# Antibody swaps against a Lachnospiraceae cobalt transporter

The target is a cobalt transporter from Lachnospiraceae, possibly just one domain of it.

Target sequence: MHLVHDENGNLIVHGDHNHEDHHDHTHHHEPKDENLAVLTYMLQHNEHHATELVQMAEKLEKEGFSDTAAEIREGVENFHKANAHLKKALEALNK

Starting antibody Fv, with each chain numbered sequentially: VH: QVQLVQSGAEVKKPGSSVKVSCKASGGIIEYQSISWVRQAPGQGLEWMGWILPIIDKTNYAQKFQGRVIITADESSNTAYMELNSLKSEDTAVYYCAKLNLYDQRGDHFELVFALDIWGQGTMVTVSS VL: DIVLTQTPLSLPVSLGDQASISCRSSQSLLDSNGNTYLHWYLQKPGQSPKLLIYKVSNRFSGVPDRFSGSGSGTDFTLKISRVEAEDLGVYFCSQARFLRRATFGAGTKLELK

A model of the two together, with the target as the first chain:
């Protein structure tokens, strides 16, 4: 999946201008809300694929393709590692 | 696909509290934004708040601020809504619902932010 | 808080009629990126609400093309080109954005007669 970007290469997120004229200063993350949404969606998307791959590996294991299943399970571990990094990015962006 | 199953109906006395559960399947609740919406008999929908467990963040409607606590337990894949100091006007069906972040219709992707999956509802009756 | 006002609150129809439901927002829902997060839900008797239309005009998966949404800024409309018995129930408009407070309109009951 490609991130959606504006003409300048930025994610399609609201800049401070969307809310800055009347922002309550307690809302520090208006431009970040859509970035957080995109990162959250990527975590959901990666989890969904990891779940499908686990199911495929289980099926292949039962069919006698144990080496193939093992490689797929390594792929699943890599999805989890990627999501750990995306979670840290979400936490950092949220402050 | 995520599905949400809620706990059963409850009868409560005024002044007590209720805690409604919302168990997710087909997805990990940690990554979902879960909203709670209630509906008094014969009335419309009233948004109460949401939780996004991945960043440990909640937001409550002003009306419920101080009375509602929304939590999630990742180990049981379950969200909870607790409403304190119950009154007769809190008699309602309580729904959990998940926020859809993107639409994947064909080759079309865009941000959505609509509640696409709803639990079956939990009737809470507050009477003496 | 953004207030959504629906009209009418009750809409009696005959099957086959066209139906039109209005939702008006207390402030513009147009964001700086050109997005408007105004959604429509249908609640049939005894059921949970179901998403019909998201972001003004996009039909959710499985929603028949007799449903259409339109509008901009503060004024929005849901239209049903030819009402069927399965369309009866209460229609709600809603505004929602990620990490923000959401609101619902009071609902419009689509009913026979």
């Amino acid at each position: 999946m490609h991130l959606v970007h504006d003409e300048n290469g930025n994610l399609i997120v609201h800049g401070d201008h969307n809310h800055e004229d009347h922002h309550d200063h307690t809302h520090h993350h208006e431009p970040k809300d859509e970035n957080l949404a995109v990162l959250t969606y990527m975590l959901q998307h990666n989890e969904h694929h990891a779940t499908e791959l686990v199911q495929m590996a289980e099926k292949l294991e039962k069919e006698g393709f144990s080496d193939t299943a093992a490689e797929i399970r390594e792929g699943v571990e890599n999805f989890h590692k990627a999501n750990a990094h995306l979670k840290k990015a979400l936490e950092a962006l949220n402050k | 696909q995520v599905q949400l199953v809620q706990s059963g109906a409850e009868v409560k006395k005024p002044g007590s509290s209720v805690k409604v559960s919302c168990k997710a399947s087909g997805g990990i609740i940690e990554y979902q934004s879960i909203s709670w919406v209630r509906q008094a008999p014969g009335q419309g929908l009233e948004w109460m708040g949401w939780i996004l467990p991945i960043i440990d963040k909640t937001n409550y409607a002003q009306k419920f601020q101080g009375r509602v606590i929304i939590t999630a337990d990742e180990s049981s894949n379950t969200a909870y809504m607790e409403l304190n100091s119950l009154k007769s006007e809190d008699t309602a069906v309580y729904y959990c619902a998940k926020l859809n972040l993107y639409d994947q219709r064909g080759d079309h992707f865009e941000l959505v932010f609509a509640l696409d999956i709803w639990g079956q509802g939990t009737m809470v009756t507050v009477s003496s | 808080d953004i207030v959504l006002t629906q009209t009418p609150l009750s809409l009696p129809v005959s099957l086959g009629d066209q139906a039109s439901i209005s939702c008006r927002s207390s402030q513009s829902l147009l964001d700086s990126n050109g997005n408007t997060y105004l959604h429509w839900y249908l609640q049939k008797p005894g059921q949970s609400p179901k998403l019909l239309i998201y972001k003004v005009s996009n039909r959710f998966s499985g929603v028949p093309d007799r449903f259409s949404g339109s509008g901009s800024g503060t004024d929005f409309t849901l239209k049903i080109s030819r009402v069927e018995a399965e369309d009866l129930g209460v229609y709600f408009c809603s505004q929602a954005r990620f990490l923000r407070r959401a609101t619902f309109g009071a609902g419009t009951k689509l009913e026979l007669k």

All structures and binding outcomes here are computed predictions, with no affinity measurements behind them.

## 1. Heavy Y31Q

Problem: What does heavy Y31Q, in CDR-H1, do to the starting design?

Solution: It is predicted to diminish binding, so the start remains the parent sequence. The tyrosine lies against target L43, Q44 and E47, with a backbone hydrogen bond to Q44. Glutamine instead reaches target E47, H48 and T51 in a shifted pose, and heavy E30 loses its salt bridge to target K87. The new hydrogen bonds apparently cannot replace the ring's broad packing.

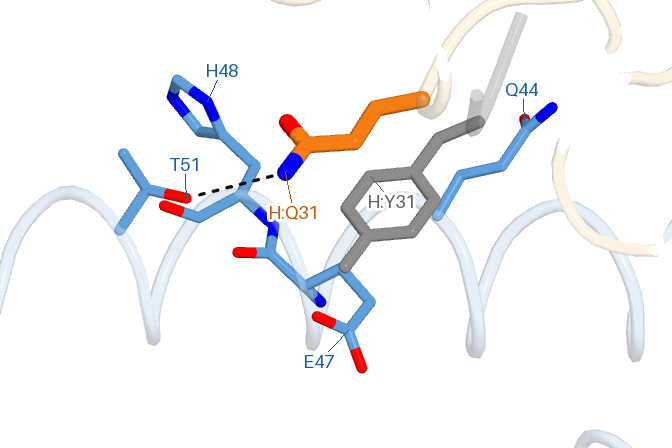
Heavy Y31Q near target Q44, E47, H48 and T51, with the old side chain gray, the new one orange and the target's residues blue. Each close-up shows one of several predicted models, with close polar atoms joined by dashes; the text goes by what most predictions agree on, which may be fewer bonds.

## 2. Heavy I55T and L111H

Problem: How do heavy I55T (CDR-H2) and L111H (CDR-H3) fare together?

Solution: Predicted affinity decreases sharply, and both are dropped. In the parent sequence, heavy I55 rests on target L90 and N94, and heavy L111 on target E34. The mutant cannot be placed reliably. Both swaps make a hydrophobic contact residue polar, and either could be responsible.

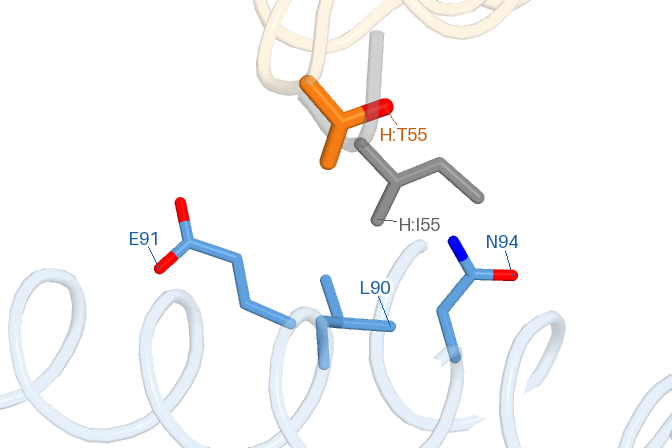
Heavy I55T overlaid on the earlier pose, near target L90, E91 and N94.

## 3. Heavy L101R and light S32Y

Problem: What follows from pairing heavy L101R (CDR-H3) with light S32Y (CDR-L1)?

Solution: The pair is computed to be highly unfavorable and is not kept. Heavy L101 sits against target T40 and Y41, while light S32 has no lasting contact. No dependable pose emerges for the mutant. A long, charged arginine may fit the leucine's site poorly, but the tyrosine could share the blame.

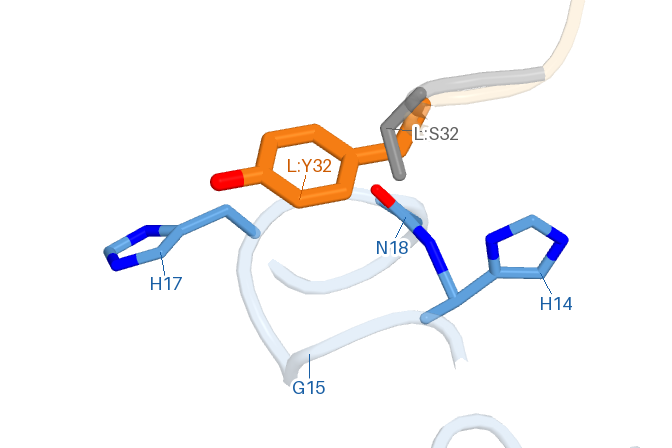
Light S32Y overlaid on the earlier pose, near target H14, G15, H17 and N18.

## 4. Light D31K

Problem: What happens when light D31K reverses a charge in CDR-L1?

Solution: The swap is predicted to boost binding and enters the parent sequence. The aspartate sits near the like charge of target E34, whereas lysine lies against target E30. Light N33 gains contact with target E34, though heavy L101 leaves target Y41. Relief of repulsion at this acidic patch is the likely reason.

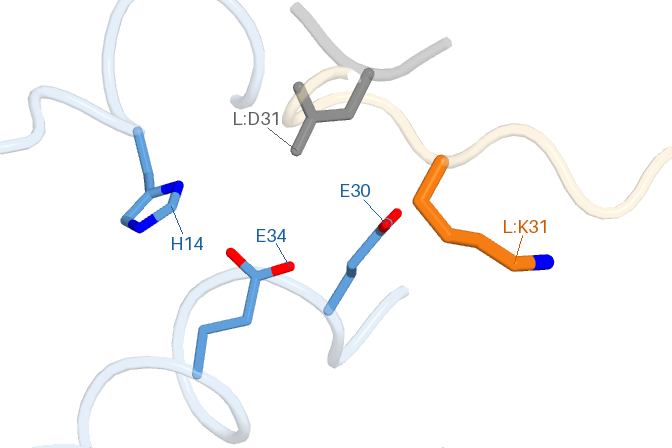
Light D31K with target H14, E30 and E34.

## 5. Heavy F109Y and light R100H

Problem: How does a mutant with heavy F109Y (CDR-H3) and light R100H (CDR-L3) compare?

Solution: Predicted affinity decreases, leaving the parent sequence unchanged. The ring at heavy 109 moves from target H2 to V38. Light R100, which now forms a salt bridge with target D33, gives way to a histidine that only hydrogen-bonds there. As the pose shifts, light K31 gains a salt bridge to target E30, but light F98 leaves target L36 and A37. The two swaps' effects cannot be separated.

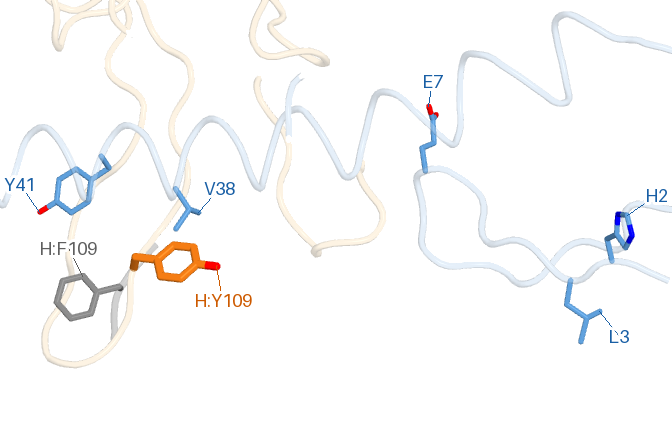
Heavy F109Y with target H2, L3, E7, V38 and Y41.

## 6. Heavy Y31N

Problem: What does heavy Y31N do in CDR-H1?

Solution: It is predicted to be severely damaging and is discarded. Asparagine keeps the tyrosine's contact and backbone hydrogen bond with target Q44, but reaches neither L43 nor E47. The binder shifts, and the bridge from heavy E30 to target K87 breaks. As with glutamine, a smaller amide seems unable to cover this stretch of helix.

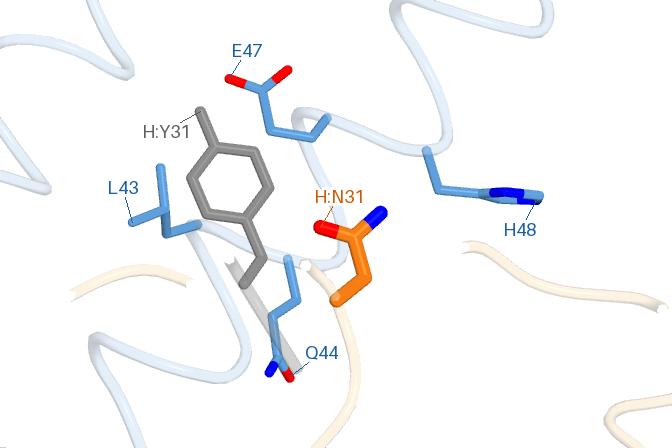
Heavy Y31N with target L43, Q44, E47 and H48.

## 7. Heavy F109E and F113S

Problem: What is the effect of heavy F109E with F113S, both in CDR-H3?

Solution: These swaps are predicted to diminish binding greatly, and neither is retained. Heavy F109 touches target H2 and heavy F113 covers target A37; without them, the model finds no trustworthy arrangement. Lost aromatic packing, or extra negative charge near an acidic target, could explain the result.

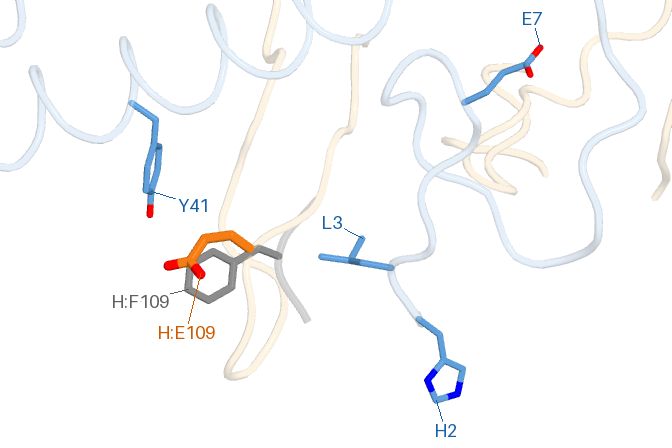
Heavy F109E with target H2, L3, E7 and Y41.

## 8. Heavy L101W

Problem: How does heavy L101W, in CDR-H3, change the prediction?

Solution: Predicted affinity decreases steeply, so leucine stays. It fits against target T40, while the tryptophan mutant has no reliable pose. Tryptophan is also hydrophobic, so bulk is the probable obstacle, which would fit the arginine in mutant 3 as well.

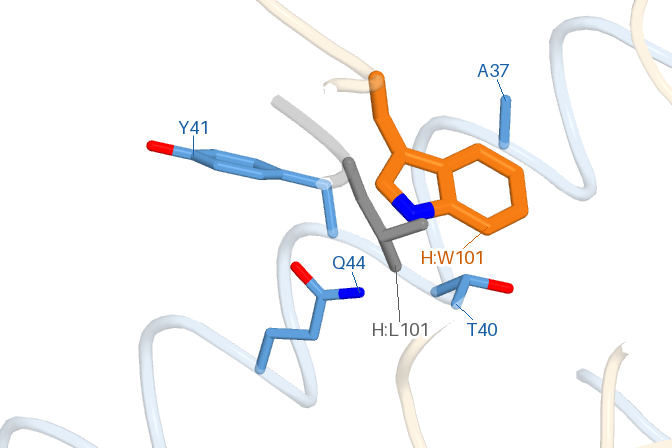
Heavy L101W with target A37, T40, Y41 and Q44.

## 9. Heavy I54V and Y102R

Problem: What comes of combining heavy I54V (CDR-H2) and Y102R (CDR-H3)?

Solution: The combination is computed to be favorable, and both join the parent sequence. Valine preserves the isoleucine's contacts with target K87 and L90. Arginine gives up the tyrosine's contacts with target L3 and V38, but still lies against Y41 and adds a hydrogen bond to it. In the adjusted pose, heavy L101 regains target Y41, and heavy F109 meets target V38 and Y41. Closer packing around that ring may help, though neither swap can be credited alone.

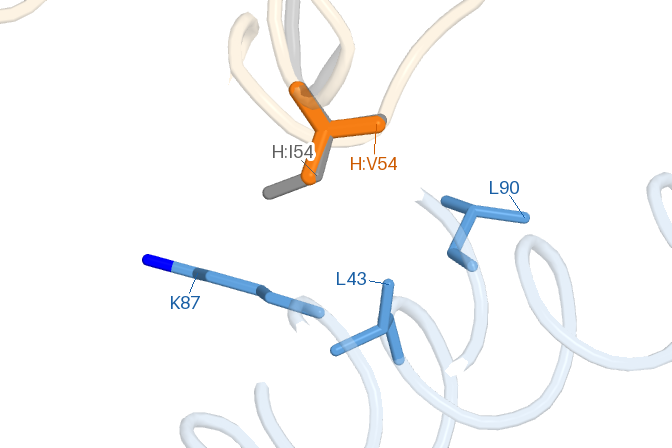
Heavy I54V, with the old binder overlaid on the new pose, near target L43, K87 and L90.

## 10. Light A102I

Problem: What does light A102I do in CDR-L3?

Solution: The swap is computed to be strongly unfavorable and is left out. Neither side chain holds a steady contact with the target, although the pose moves and heavy K57 comes to rest on target N94. The contacts do not explain the loss; the branched side chain might disturb the antibody's own packing.

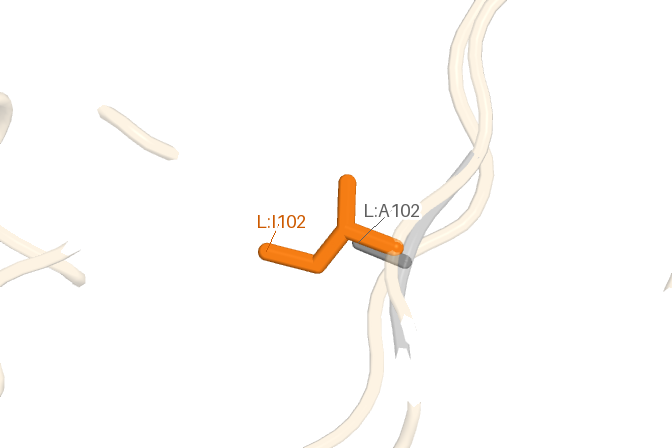
Light A102I, with the old binder overlaid on the new pose and no target residue close enough to draw.

## 11. Heavy E30K and Y31N

Problem: How do the neighboring CDR-H1 swaps heavy E30K and Y31N perform?

Solution: Together they are predicted to be very damaging, so the parent sequence stands. They remove the acidic partner of target K87 and the ring spanning target L43, Q44 and E47, and the mutant's placement is uncertain. Given mutant 6, losing the ring could be enough by itself.

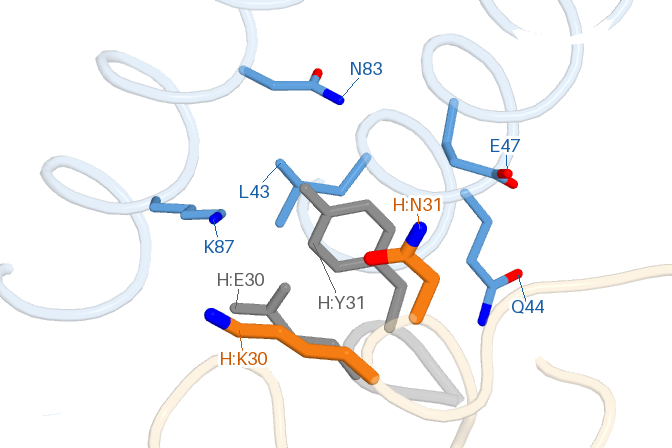
Heavy E30K and Y31N overlaid on the earlier pose, near target L43, Q44, E47, N83 and K87.

## 12. Heavy Y31N

Problem: What does heavy Y31N do alone, now that the parent sequence carries heavy V54 and R102?

Solution: Predicted affinity again decreases sharply, and the tyrosine stays. Asparagine holds only target Q44, the pose shifts, and heavy E30 parts from target K87. The repeated pattern suggests that the ring also helps position its neighbor's salt bridge.

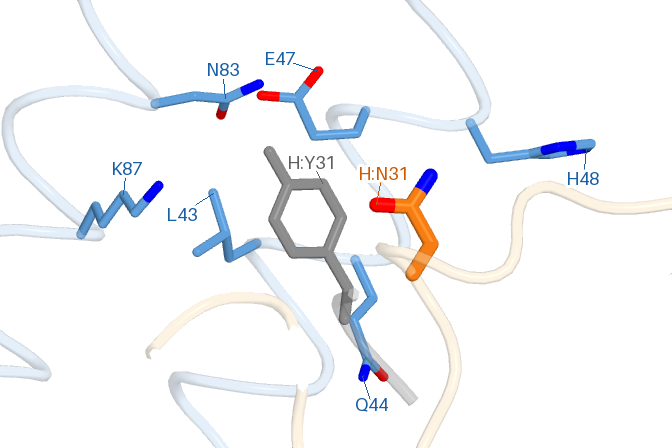
Heavy Y31N with target L43, Q44, E47, H48 and K87.

## 13. Heavy E30K and S33F

Problem: What results from heavy E30K with S33F in CDR-H1?

Solution: This mutant is predicted to diminish binding and is set aside. Lysine loses the glutamate's bridge to target K87. Phenylalanine reaches target L36, where serine had no regular partner, but in the altered pose light F98 loses that same leucine and heavy V54 leaves target L90. The new ring may merely trade one contact for another, although its own effect is not isolated.

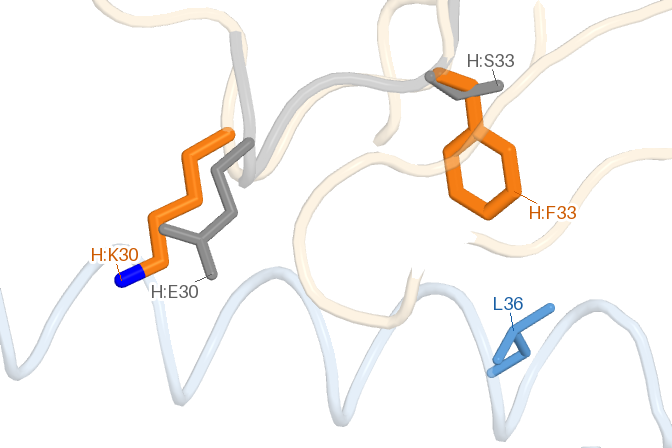
Heavy S33F and E30K, with the old binder overlaid on the new pose, and target L36.

## 14. Light R100K

Problem: How does light R100K, in CDR-L3, compare with the parent sequence?

Solution: It is predicted to be tolerated, with essentially no change, and is not adopted. Lysine keeps the arginine's salt bridge to target D33, which light L99 also touches after a shift in pose. Positive charge seems to matter more here than the side chain's exact shape.

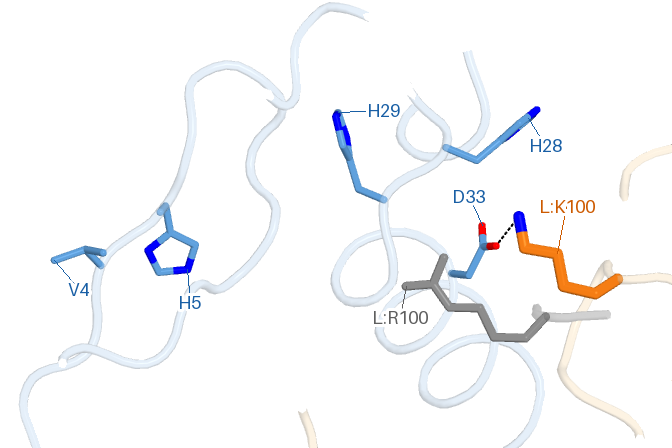
Light R100K with target V4, H5, H28, H29 and D33.

## 15. Light K31H and R100G

Problem: What happens with light K31H (CDR-L1) and R100G (CDR-L3)?

Solution: The pair is computed to be unfavorable, so both original residues stay. Histidine still lies against target E30, as lysine does, but glycine cannot bridge to target D33. Light L99 picks up D33 in the shifted pose, while light F98 moves from target L36, A37 and T40 to E30. Less positive charge facing the acidic patch is a plausible cause, with each swap's share unknown.

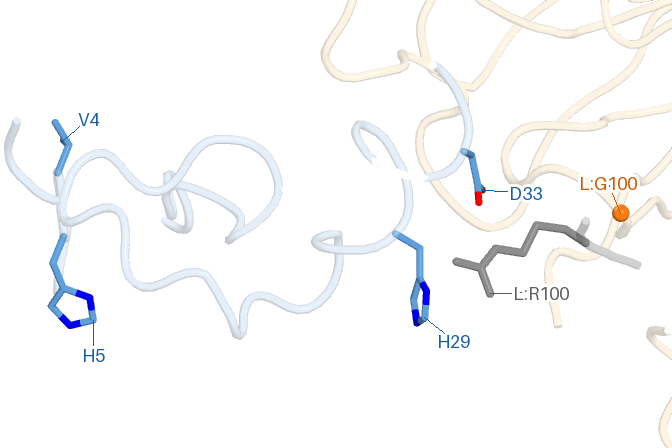
Light R100G with target V4, H5, H29 and D33.

## 16. Heavy E30K

Problem: What does heavy E30K do on its own?

Solution: Predicted affinity decreases, and glutamate is retained. Its salt bridge with target K87 becomes a glancing contact between two lysines, and heavy I28 loses target E47. This site appears to prefer negative charge, consistent with mutants 11 and 13.

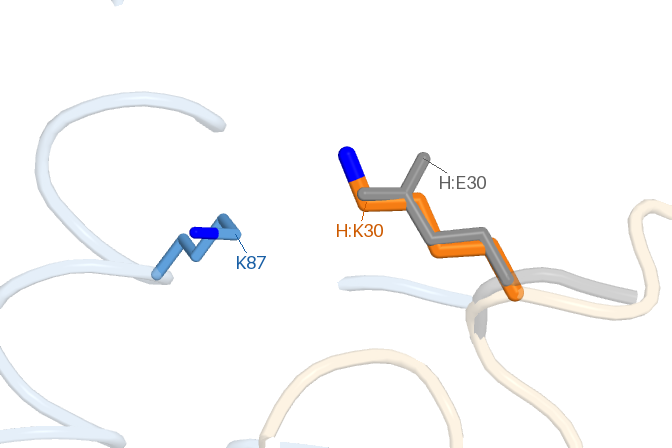
Heavy E30K with target K87.

## 17. Light F98T

Problem: What is the effect of light F98T in CDR-L3?

Solution: The swap is predicted to be damaging and is not carried forward. Phenylalanine covers target L36, A37 and T40, whereas threonine touches and hydrogen-bonds to target D33. The binder moves, and heavy K57 loses its hydrogen bond to target N94. The polar contact seems a poor exchange for covering a largely nonpolar patch.

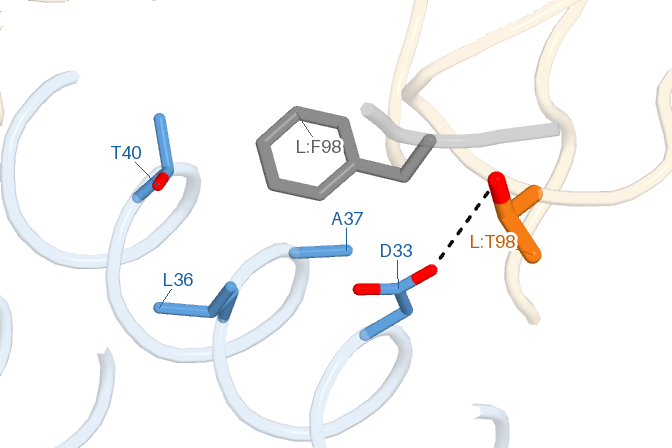
Light F98T with target D33, L36, A37 and T40.

## 18. Light R97H

Problem: How does light R97H fare in CDR-L3?

Solution: It is predicted to be advantageous and becomes part of the parent sequence. Arginine forms a salt bridge with target E30; histidine nestles against both E30 and E34, hydrogen-bonding to E34. Light K31 takes over the bridge to target E30, and heavy L111 gains target A37 and V38. The compact ring probably allows a closer fit while the lysine supplies the charge.

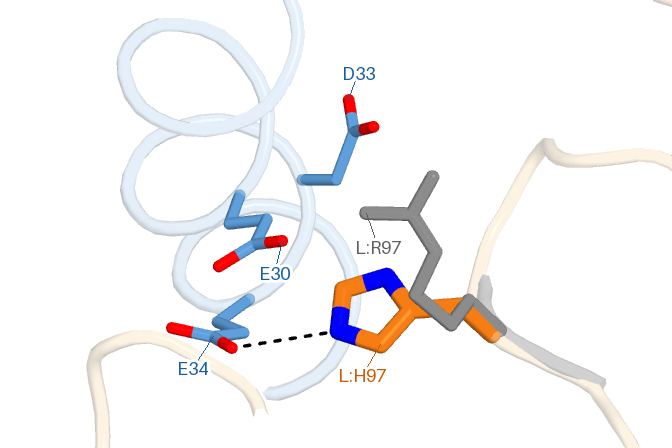
Light R97H, with the old binder overlaid on the new pose, near target E30, D33 and E34.

## The resulting design

The best design carries heavy I54V and Y102R with light D31K and R97H. Its predicted affinity is far higher than the start's, and its modelled interface is moderately confident.

Final sequence: VH: QVQLVQSGAEVKKPGSSVKVSCKASGGIIEYQSISWVRQAPGQGLEWMGWILPVIDKTNYAQKFQGRVIITADESSNTAYMELNSLKSEDTAVYYCAKLNLRDQRGDHFELVFALDIWGQGTMVTVSS VL: DIVLTQTPLSLPVSLGDQASISCRSSQSLLKSNGNTYLHWYLQKPGQSPKLLIYKVSNRFSGVPDRFSGSGSGTDFTLKISRVEAEDLGVYFCSQAHFLRRATFGAGTKLELK

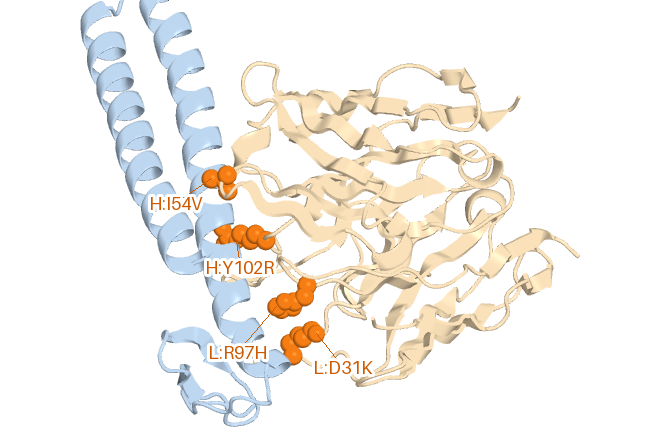
The whole final complex, with the target pale blue, the binder pale orange and the side chains that differ from the start as orange spheres.

## What this target wants

At the acidic patch of target E30, D33 and E34, the predictions favor lysine at light 31, arginine or lysine at light 100, and histidine at light 97. More positive charge is not always better: histidine outperforms arginine at light 97, and target K87 calls for glutamate at heavy 30.

Along the helix from target L36 to E47, they favor fitted hydrophobic packing: aromatic rings at heavy 31 and light 98, and leucine at heavy 101. Heavy F109, L111 and F113 add to this surface, heavy R102 hydrogen-bonds to target Y41, and heavy V54 and I55 cover target L90. The evidence for these six positions comes only from paired swaps.

The predictions argue against aspartate at light 31, lysine at heavy 30, smaller polar replacements for heavy Y31 or light F98, and added bulk at heavy 101 or light 102.